Scientist: Which surface of the target does this nanobody cover?

Colleague: Mainly one face of a helix near the N-terminus and the loop after it, where hydrophobic and charged side chains sit close together. The target is a DUF4258 domain-containing protein from Turneriella parva. Every structure and verdict on binding here comes from computation, not from measurement.

Scientist: The target sequence is MDEKRFEFSGHAIRRMFEREISVNDVKQAVKANEVIAAYPDDKPLPSRLLFHRGKTGVTHVIAAFDAEHNSEIIISVYRPDPLLWDETLRQRK

The starting nanobody is QVQLQESGGGLVQAGGSLRLSCAASGSTSSINAAGWYRQAPGKQRELVAVIRDGLTSYADSVKGRFTISRDNAKNTVYLQMDSLRPEDTAVYYCNAPKFTPDGGSYWGQGTQVTVSS

The two are predicted to dock like this:
């Protein structure tokens, strides 16, 4: 079993703390890999927005895969705001 | 139930150091992350440092000056504050999220830090 590495930005760590999002929620979002948006022009690596519905609610994760180091870089983590997202929390209003 | 108690605040001259402690008591086995917030008069409370399973993160305004650490045997989280500046003056609060479906977190009562120029 090849173990994928995870690298959390300081921003992501603080957002996870403020929003009570666990490391496991983020790892499950990456494992399921339900991509709801792509950001091919992101620097230094292209990134993607992941959707995950877990026990504590829906989590959105912005991640970039670094193939050189076989690692997922977790850029941002948040709870989607229902004022900005539709009832599925997968599409912006 | 978990109770958090901060200590170590006080008055210090700019350039000085303080070490804050946050002791947890009660059903502490449910606590897996902790952080320090601060609130200066007239400002919103801000998260300044987080520790979780060895991962740490700091607000930009305190990076390189503040260090968060945890002693699991004592159920205590520390904030070492070096090179203090007058703008670090605030009430510092310890916080531990529950990470449960109901949400919420435990808060300490706060400890005053005052940095004089």
């Amino acid at each position: 079993m090849d173990e994928k590495r995870f690298e959390f930005s300081g921003h992501a760590i603080r957002r996870m703390f403020e929003r009570e999002i666990s490391v496991n929620d983020v790892k499950q979002a990456v494992k399921a890999n339900e991509v709801i948006a792509a950001y091919p022009d992101d620097k230094p690596l292209p990134s993607r927005l992941l959707f995950h519905r877990g026990k504590t609610g829906v989590t959105h994760v912005i991640a970039a895969f670094d193939a050189e180091h076989n690692s997922e870089i977790i850029i941002s983590v948040y709870r989607p705001d229902p004022l900005l997202w539709d009832e599925t929390l997968r599409q912006r209003k | 139930q978990v109770q958090l108690q901060e200590s170590g605040g006080g008055l210090v001259q700019a350039g000085g150091s303080l070490r804050l402690s946050c002791a947890a008591s009660g059903s502490t086995s449910s606590i897996n992350a902790a952080g320090w917030y601060r609130q200066a008069p007239g400002k919103q409370r801000e998260l300044v440092a987080v520790i979780r399973d060895g991962l740490t993160s700091y607000a930009d305004s305190v990076k390189g000056r503040f260090t968060i650490s945890r002693d699991n045997a004592k159920n205590t989280v520390y904030l070492q504050m070096d090179s203090l500046r007058p703008e670090d003056t605030a009430v510092y609060y310890c916080n531990a999220p529950k990470f449960t479906p109901d949400g919420g977190s435990y808060w300490g009562q706060g400890t005053q830090v005052t940095v004089s120029s």

Numbering runs sequentially along each chain, with no antibody scheme. How do the two meet?

Colleague: The nanobody's A33, Y37, L47, V50, N95 and P97 surround target F17. Its CDR2 lies along target G10, I13 and R14, while CDR3 reaches target E20, I21 and S22. Each candidate changes the nanobody and is compared with the baseline, the best design so far.

Scientist: Take T56I, in CDR2. The threonine only grazes target I13.

Colleague: It scores above the starting design and becomes the baseline. Isoleucine also just grazes I13, but the neighboring nanobody residue L55 now rests against target F8. The benefit may be indirect, with a more hydrophobic side chain helping to position the loop.

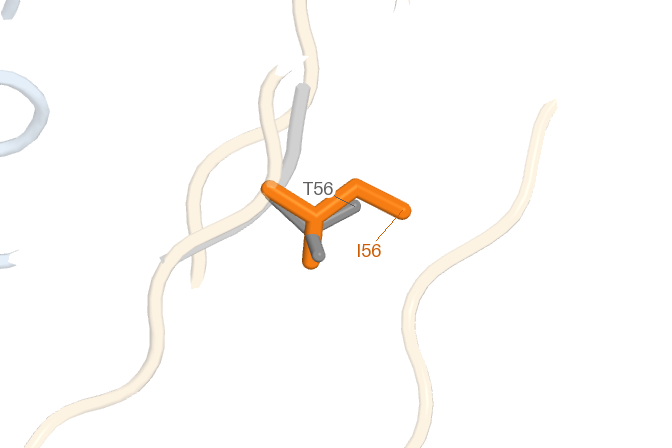
T56I, with no target residue near enough to draw; close-ups show old side chains in gray, new ones in orange and target residues in blue. Dashes in these pictures mark polar contacts in a single prediction; the discussion ignores those that don't recur across predictions.

Scientist: What about R52L with K98R? R52 in CDR2 hydrogen-bonds to the backbone of target I21, and K98 in CDR3 brushes target E20.

Colleague: The pair is computed to be favorable, and both carry forward. L52 contacts target I13 and M16, while R98 still only brushes E20. Nanobody D53 gains contact with target V23, and F99 a backbone hydrogen bond to E20, though V50 leaves I13. Leucine plausibly suits this hydrophobic patch better than a charged arginine, but neither change is isolated.

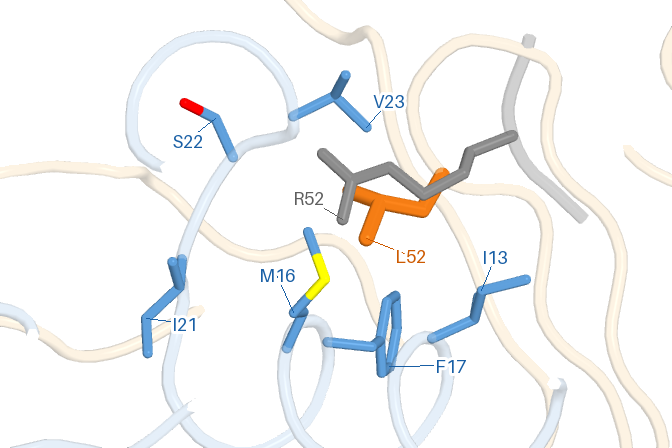
R52L beside target I13, M16, F17, I21, S22 and V23.

Scientist: And G35I? That CDR1 glycine sits at the edge of target F17.

Colleague: It is predicted to be severely damaging, and the complex can no longer be modelled reliably. The absence of a side chain probably leaves room for F17, which a branched isoleucine would take away.

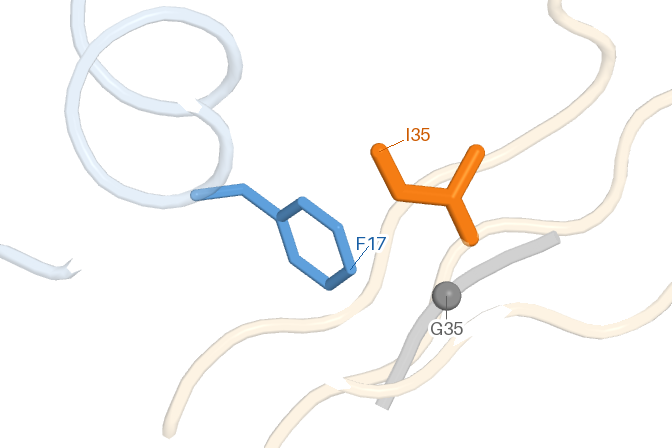
G35I next to target F17.

Scientist: G104E alters a CDR3 glycine whose backbone hydrogen-bonds to target E20.

Colleague: It is predicted to be tolerated, scoring about level, so the baseline stays. The hydrogen bond goes, and the glutamate makes only slight contact with E20. That bond seems dispensable here, and the contacts don't explain why bringing two acids near each other costs so little.

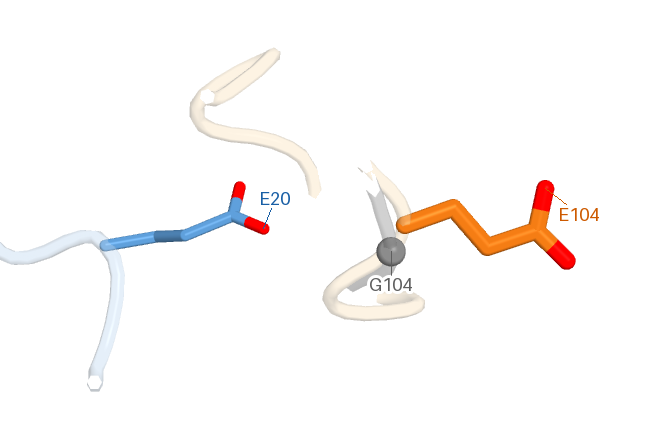
G104E next to target E20.

Scientist: Consider D53L with N95D. D53 in CDR2 touches target V23 and hydrogen-bonds to its backbone; N95 in CDR3 lies against target F17.

Colleague: This candidate scores far below the baseline. The nanobody docks differently, with L53 against target E7, S9 and I73, and D95 lacking a consistent partner. Leucine cannot make a side-chain hydrogen bond, and aspartate brings charge to a site that held an aromatic ring. Either could unsettle the original arrangement.

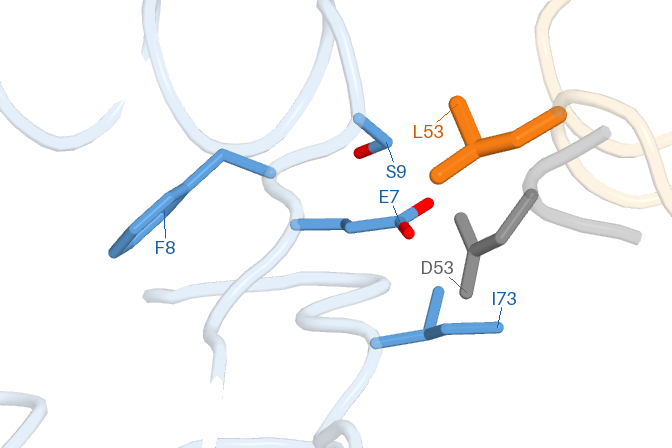
D53L near target E7, F8, S9 and I73, with the old binder laid onto the new pose.

Scientist: How do G35A, I56S and P101V fare? G35 skims target F17, I56 skims target I13, and P101 in CDR3 lightly touches target K55 and T56.

Colleague: Together they underperform in silico. A35 does press against F17, but nanobody L47 loses target F17 and E18, and L52 loses I13. S56 still skims I13, and V101 only target T56. Even a methyl group may shift F17 in its pocket, although the other changes could share the blame.

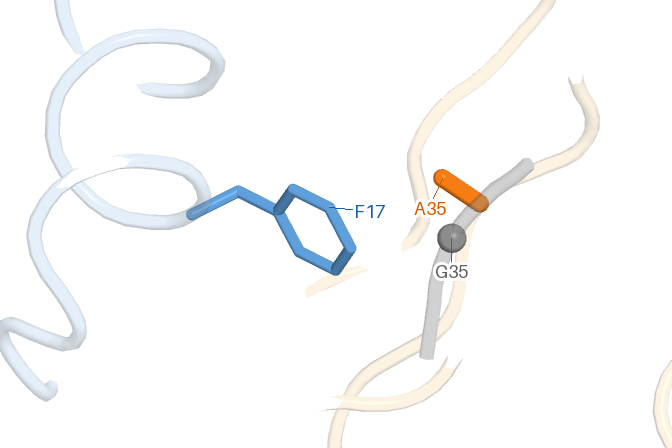
G35A next to target F17.

Scientist: What does I56G do alone, given that the isoleucine hardly reaches target I13?

Colleague: It is computed to be unfavorable. Glycine has no lasting contact with the target, though nanobody L52 picks up target V23. Since isoleucine outscores both threonine and glycine, I infer that its bulk supports the shape of CDR2, whereas glycine loosens it.

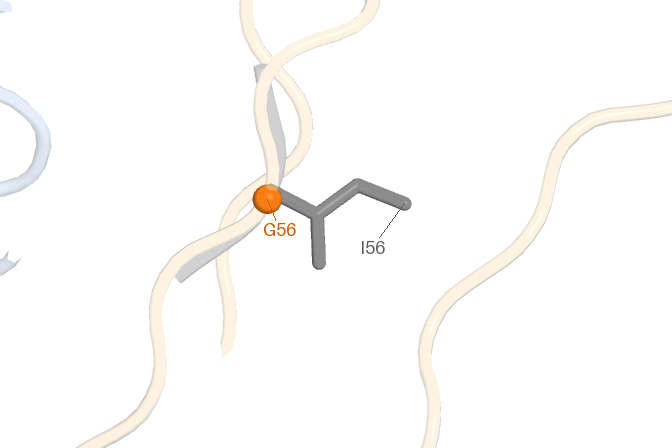
I56G, with no target residue close enough to be drawn.

Scientist: Now N95D, T100Q and G104H, all in CDR3. N95 contacts target F17, T100 brushes target E20 and T56, and G104 makes its backbone bond to E20.

Colleague: The combination scores below the baseline. D95 only grazes F17, and Q100 and H104 hold no stable contacts. Nanobody F99 loses target E20 and I21, including its hydrogen bond, while V50 gains target R14. CDR3 seems to loosen its hold, though no single change can be held responsible.

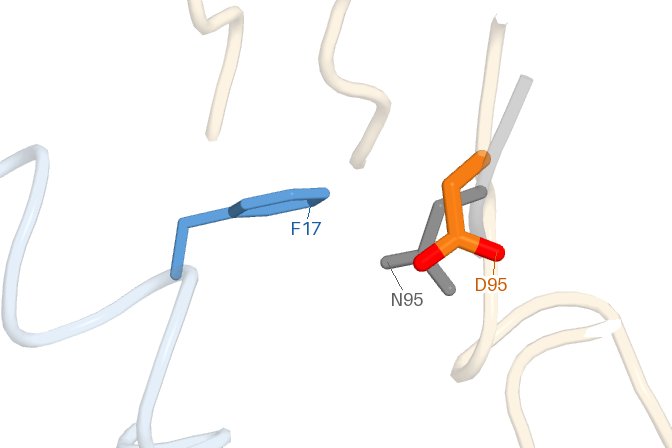
N95D next to target F17.

Scientist: What happens with G35K and A59L? G35 borders target F17, and A59 in CDR2 just reaches target R14.

Colleague: They underperform badly in silico, and no trustworthy docking emerges. A long, charged lysine would probably crowd the F17 pocket, consistent with isoleucine's result at this position. The effect of A59L cannot be separated.

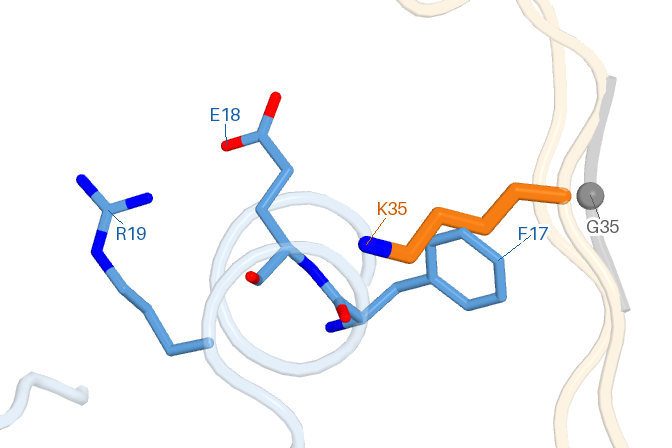
G35K near target F17, E18 and R19, with the variant laid onto the earlier design's pose.

Scientist: Then there is T28I and A33T in CDR1, plus R98K. T28 has no regular target partner, A33 rests against target F17, and R98 brushes target E20.

Colleague: The set is computed to be neutral and is not adopted. I28 stays clear of the target, T33 keeps F17, and K98 brushes E20. Nanobody L52 gains target V23, while F99 loses its backbone bond to E20. Position 33 appears to accept a modest side chain, and either basic residue seems workable at 98.

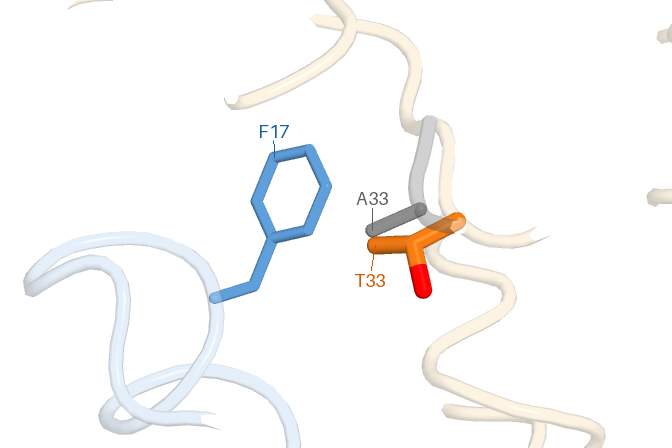
A33T next to target F17.

Scientist: And A34P, V50T and I56S? A34 in CDR1 skims target F17, V50 in CDR2 sits against it, and I56 skims target I13.

Colleague: They are predicted to be highly damaging, leaving no dependable model of the complex. Proline may distort the strand beside the pocket, threonine makes its lining more polar, and serine removes the bulk at 56. Any of these could contribute.

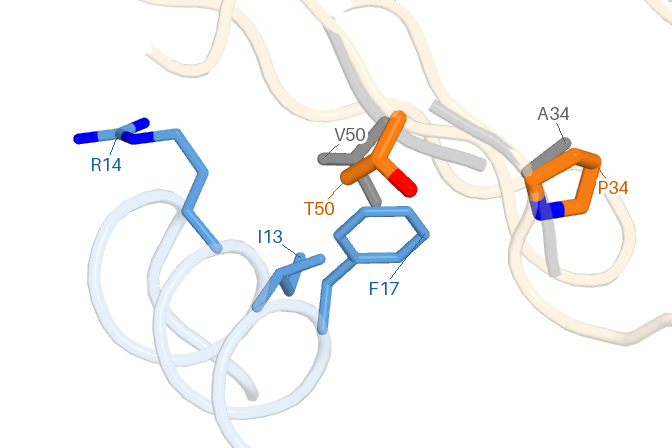
V50T and A34P near target I13, R14 and F17, with the variant laid onto the earlier design's pose.

Scientist: How about A33S, Y58H and F99Y? A33 contacts target F17, and the backbone of Y58 in CDR2 bonds to target R14. F99 covers target E20, I21 and S22, with a backbone bond to E20.

Colleague: This candidate outperforms the baseline in silico, and all three carry forward. S33 only grazes F17, H58 keeps the bond to R14, and Y99 covers the same residues without the E20 bond. Nanobody L52 adds target V23. Tyrosine's hydroxyl may suit that polar loop, but the contacts don't clearly account for the gain or credit one change.

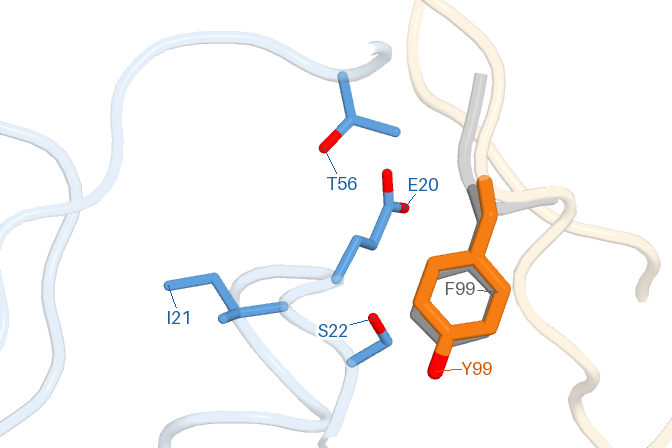
F99Y beside target E20, I21, S22 and T56.

Scientist: L55F enlarges a CDR2 residue that leans on target F8 and I13.

Colleague: It scores about even with the baseline, so leucine stays. F55 keeps both partners and adds target V23, and nanobody V50 regains I13. Leucine may already cover this patch well enough that extra contact adds little.

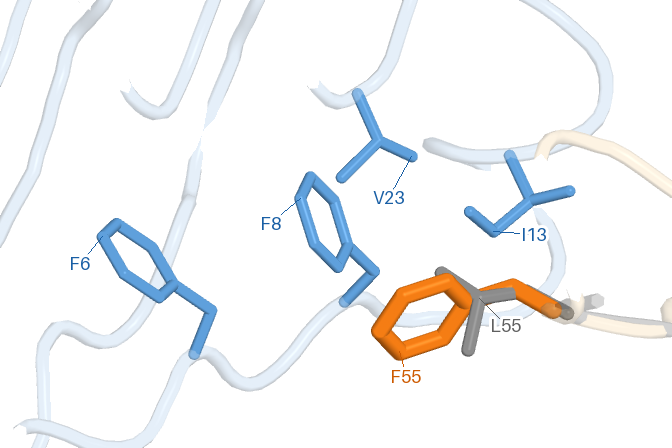
L55F among target F6, F8, I13 and V23.

Scientist: And S33F, where the serine makes only light contact with target F17?

Colleague: That is computed to be unfavorable. The new ring itself only grazes F17. Nanobody L52 gains F17, and Y99 hydrogen-bonds to target M16 and E20, but N95 loses F17 and G104 loses its E20 bond. Alanine, serine and threonine all appear to fit here, whereas phenylalanine probably displaces its neighbors.

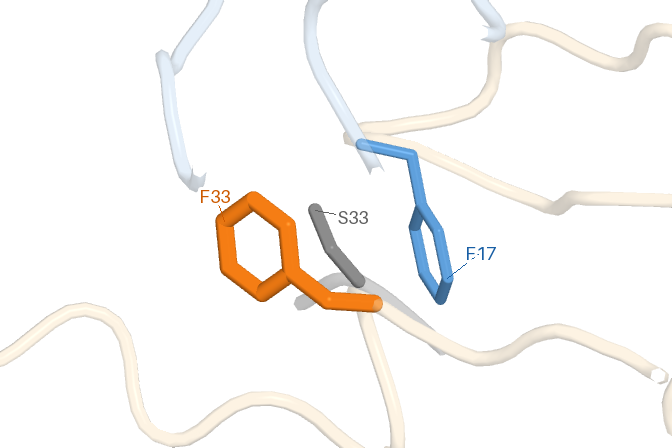
S33F next to target F17.

Scientist: Take V50I, S57Y and N95D together. V50 contacts target R14 and F17, and N95 also meets F17. S57 in CDR2 touches target G10 and I13, hydrogen-bonding to the G10 backbone and to R14.

Colleague: They score below the baseline. Y57 lies against G10, I13 and R14 but makes neither hydrogen bond. I50 adds I13, D95 keeps F17, and nanobody L55 gains target V23. Meanwhile nanobody L47 loses target F17 and E18, and D53 loses its bond to V23. The larger side chains may prevent a close fit to the helix, though the aspartate could also contribute.

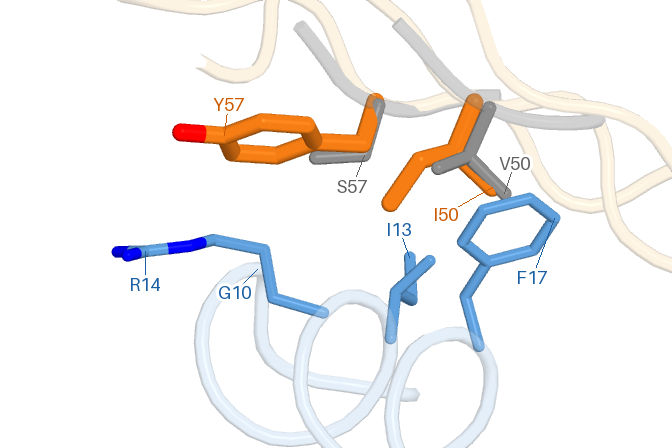
S57Y and V50I beside target G10, I13, R14 and F17.

Scientist: What of L52I, L55V and G104A? L52 contacts target I13, M16 and V23, L55 contacts target F8 and I13, and G104 has its backbone bond to target E20.

Colleague: They are computed to be strongly unfavorable. I52 adds target F17 and S22, and nanobody Y99 gains a backbone bond to E20. However, V55 trades F8 for V23, and A104 merely brushes E20. Losing F8 is a plausible cause, as is branching close to the CDR2 backbone. Losing the bond at 104 seems less likely, since G104E is tolerated.

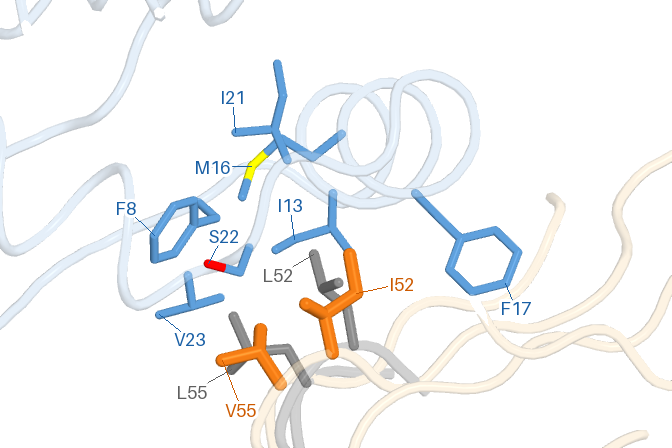
L52I and L55V among target F8, I13, M16, F17, I21, S22 and V23.

Scientist: Which design comes out best overall?

Colleague: The one carrying A33S, R52L, T56I, Y58H, K98R and F99Y. It scores far above the start, and its interface is predicted with confidence.

Its sequence is QVQLQESGGGLVQAGGSLRLSCAASGSTSSINSAGWYRQAPGKQRELVAVILDGLISHADSVKGRFTISRDNAKNTVYLQMDSLRPEDTAVYYCNAPRYTPDGGSYWGQGTQVTVSS

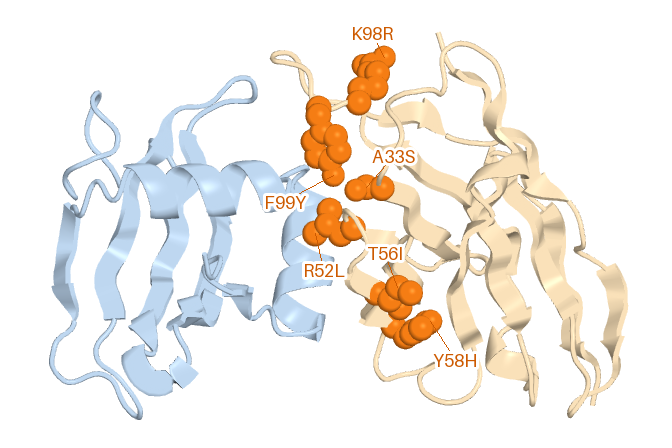
The whole final complex, with the target pale blue, the binder pale orange and side chains that differ from the start as orange spheres.

Scientist: So what does this target want from a binder?

Colleague: The predictions favor a pocket for target F17 lined by nanobody Y37, L47, V50, N95 and P97, with glycine at 35 and a small residue at 33. For the hydrophobic patch of target F8, I13, M16 and V23, they favor leucine at 52 and leucine or phenylalanine at 55, with isoleucine nearby at 56.

The best model also keeps short polar side chains for hydrogen bonds: nanobody D53 to target V23, and S57 to target G10 and R14. The backbone at 58 bonds to R14 too, and an aromatic residue at 99 covers target E20, I21 and S22.

They argue against bulk at 33 or 35 and against glycine at 56. Aspartate at 95, serine at 56 and replacements for D53 or S57 are also suspect, although they appear only alongside other changes. Extra contacts alone do not reliably improve predicted binding.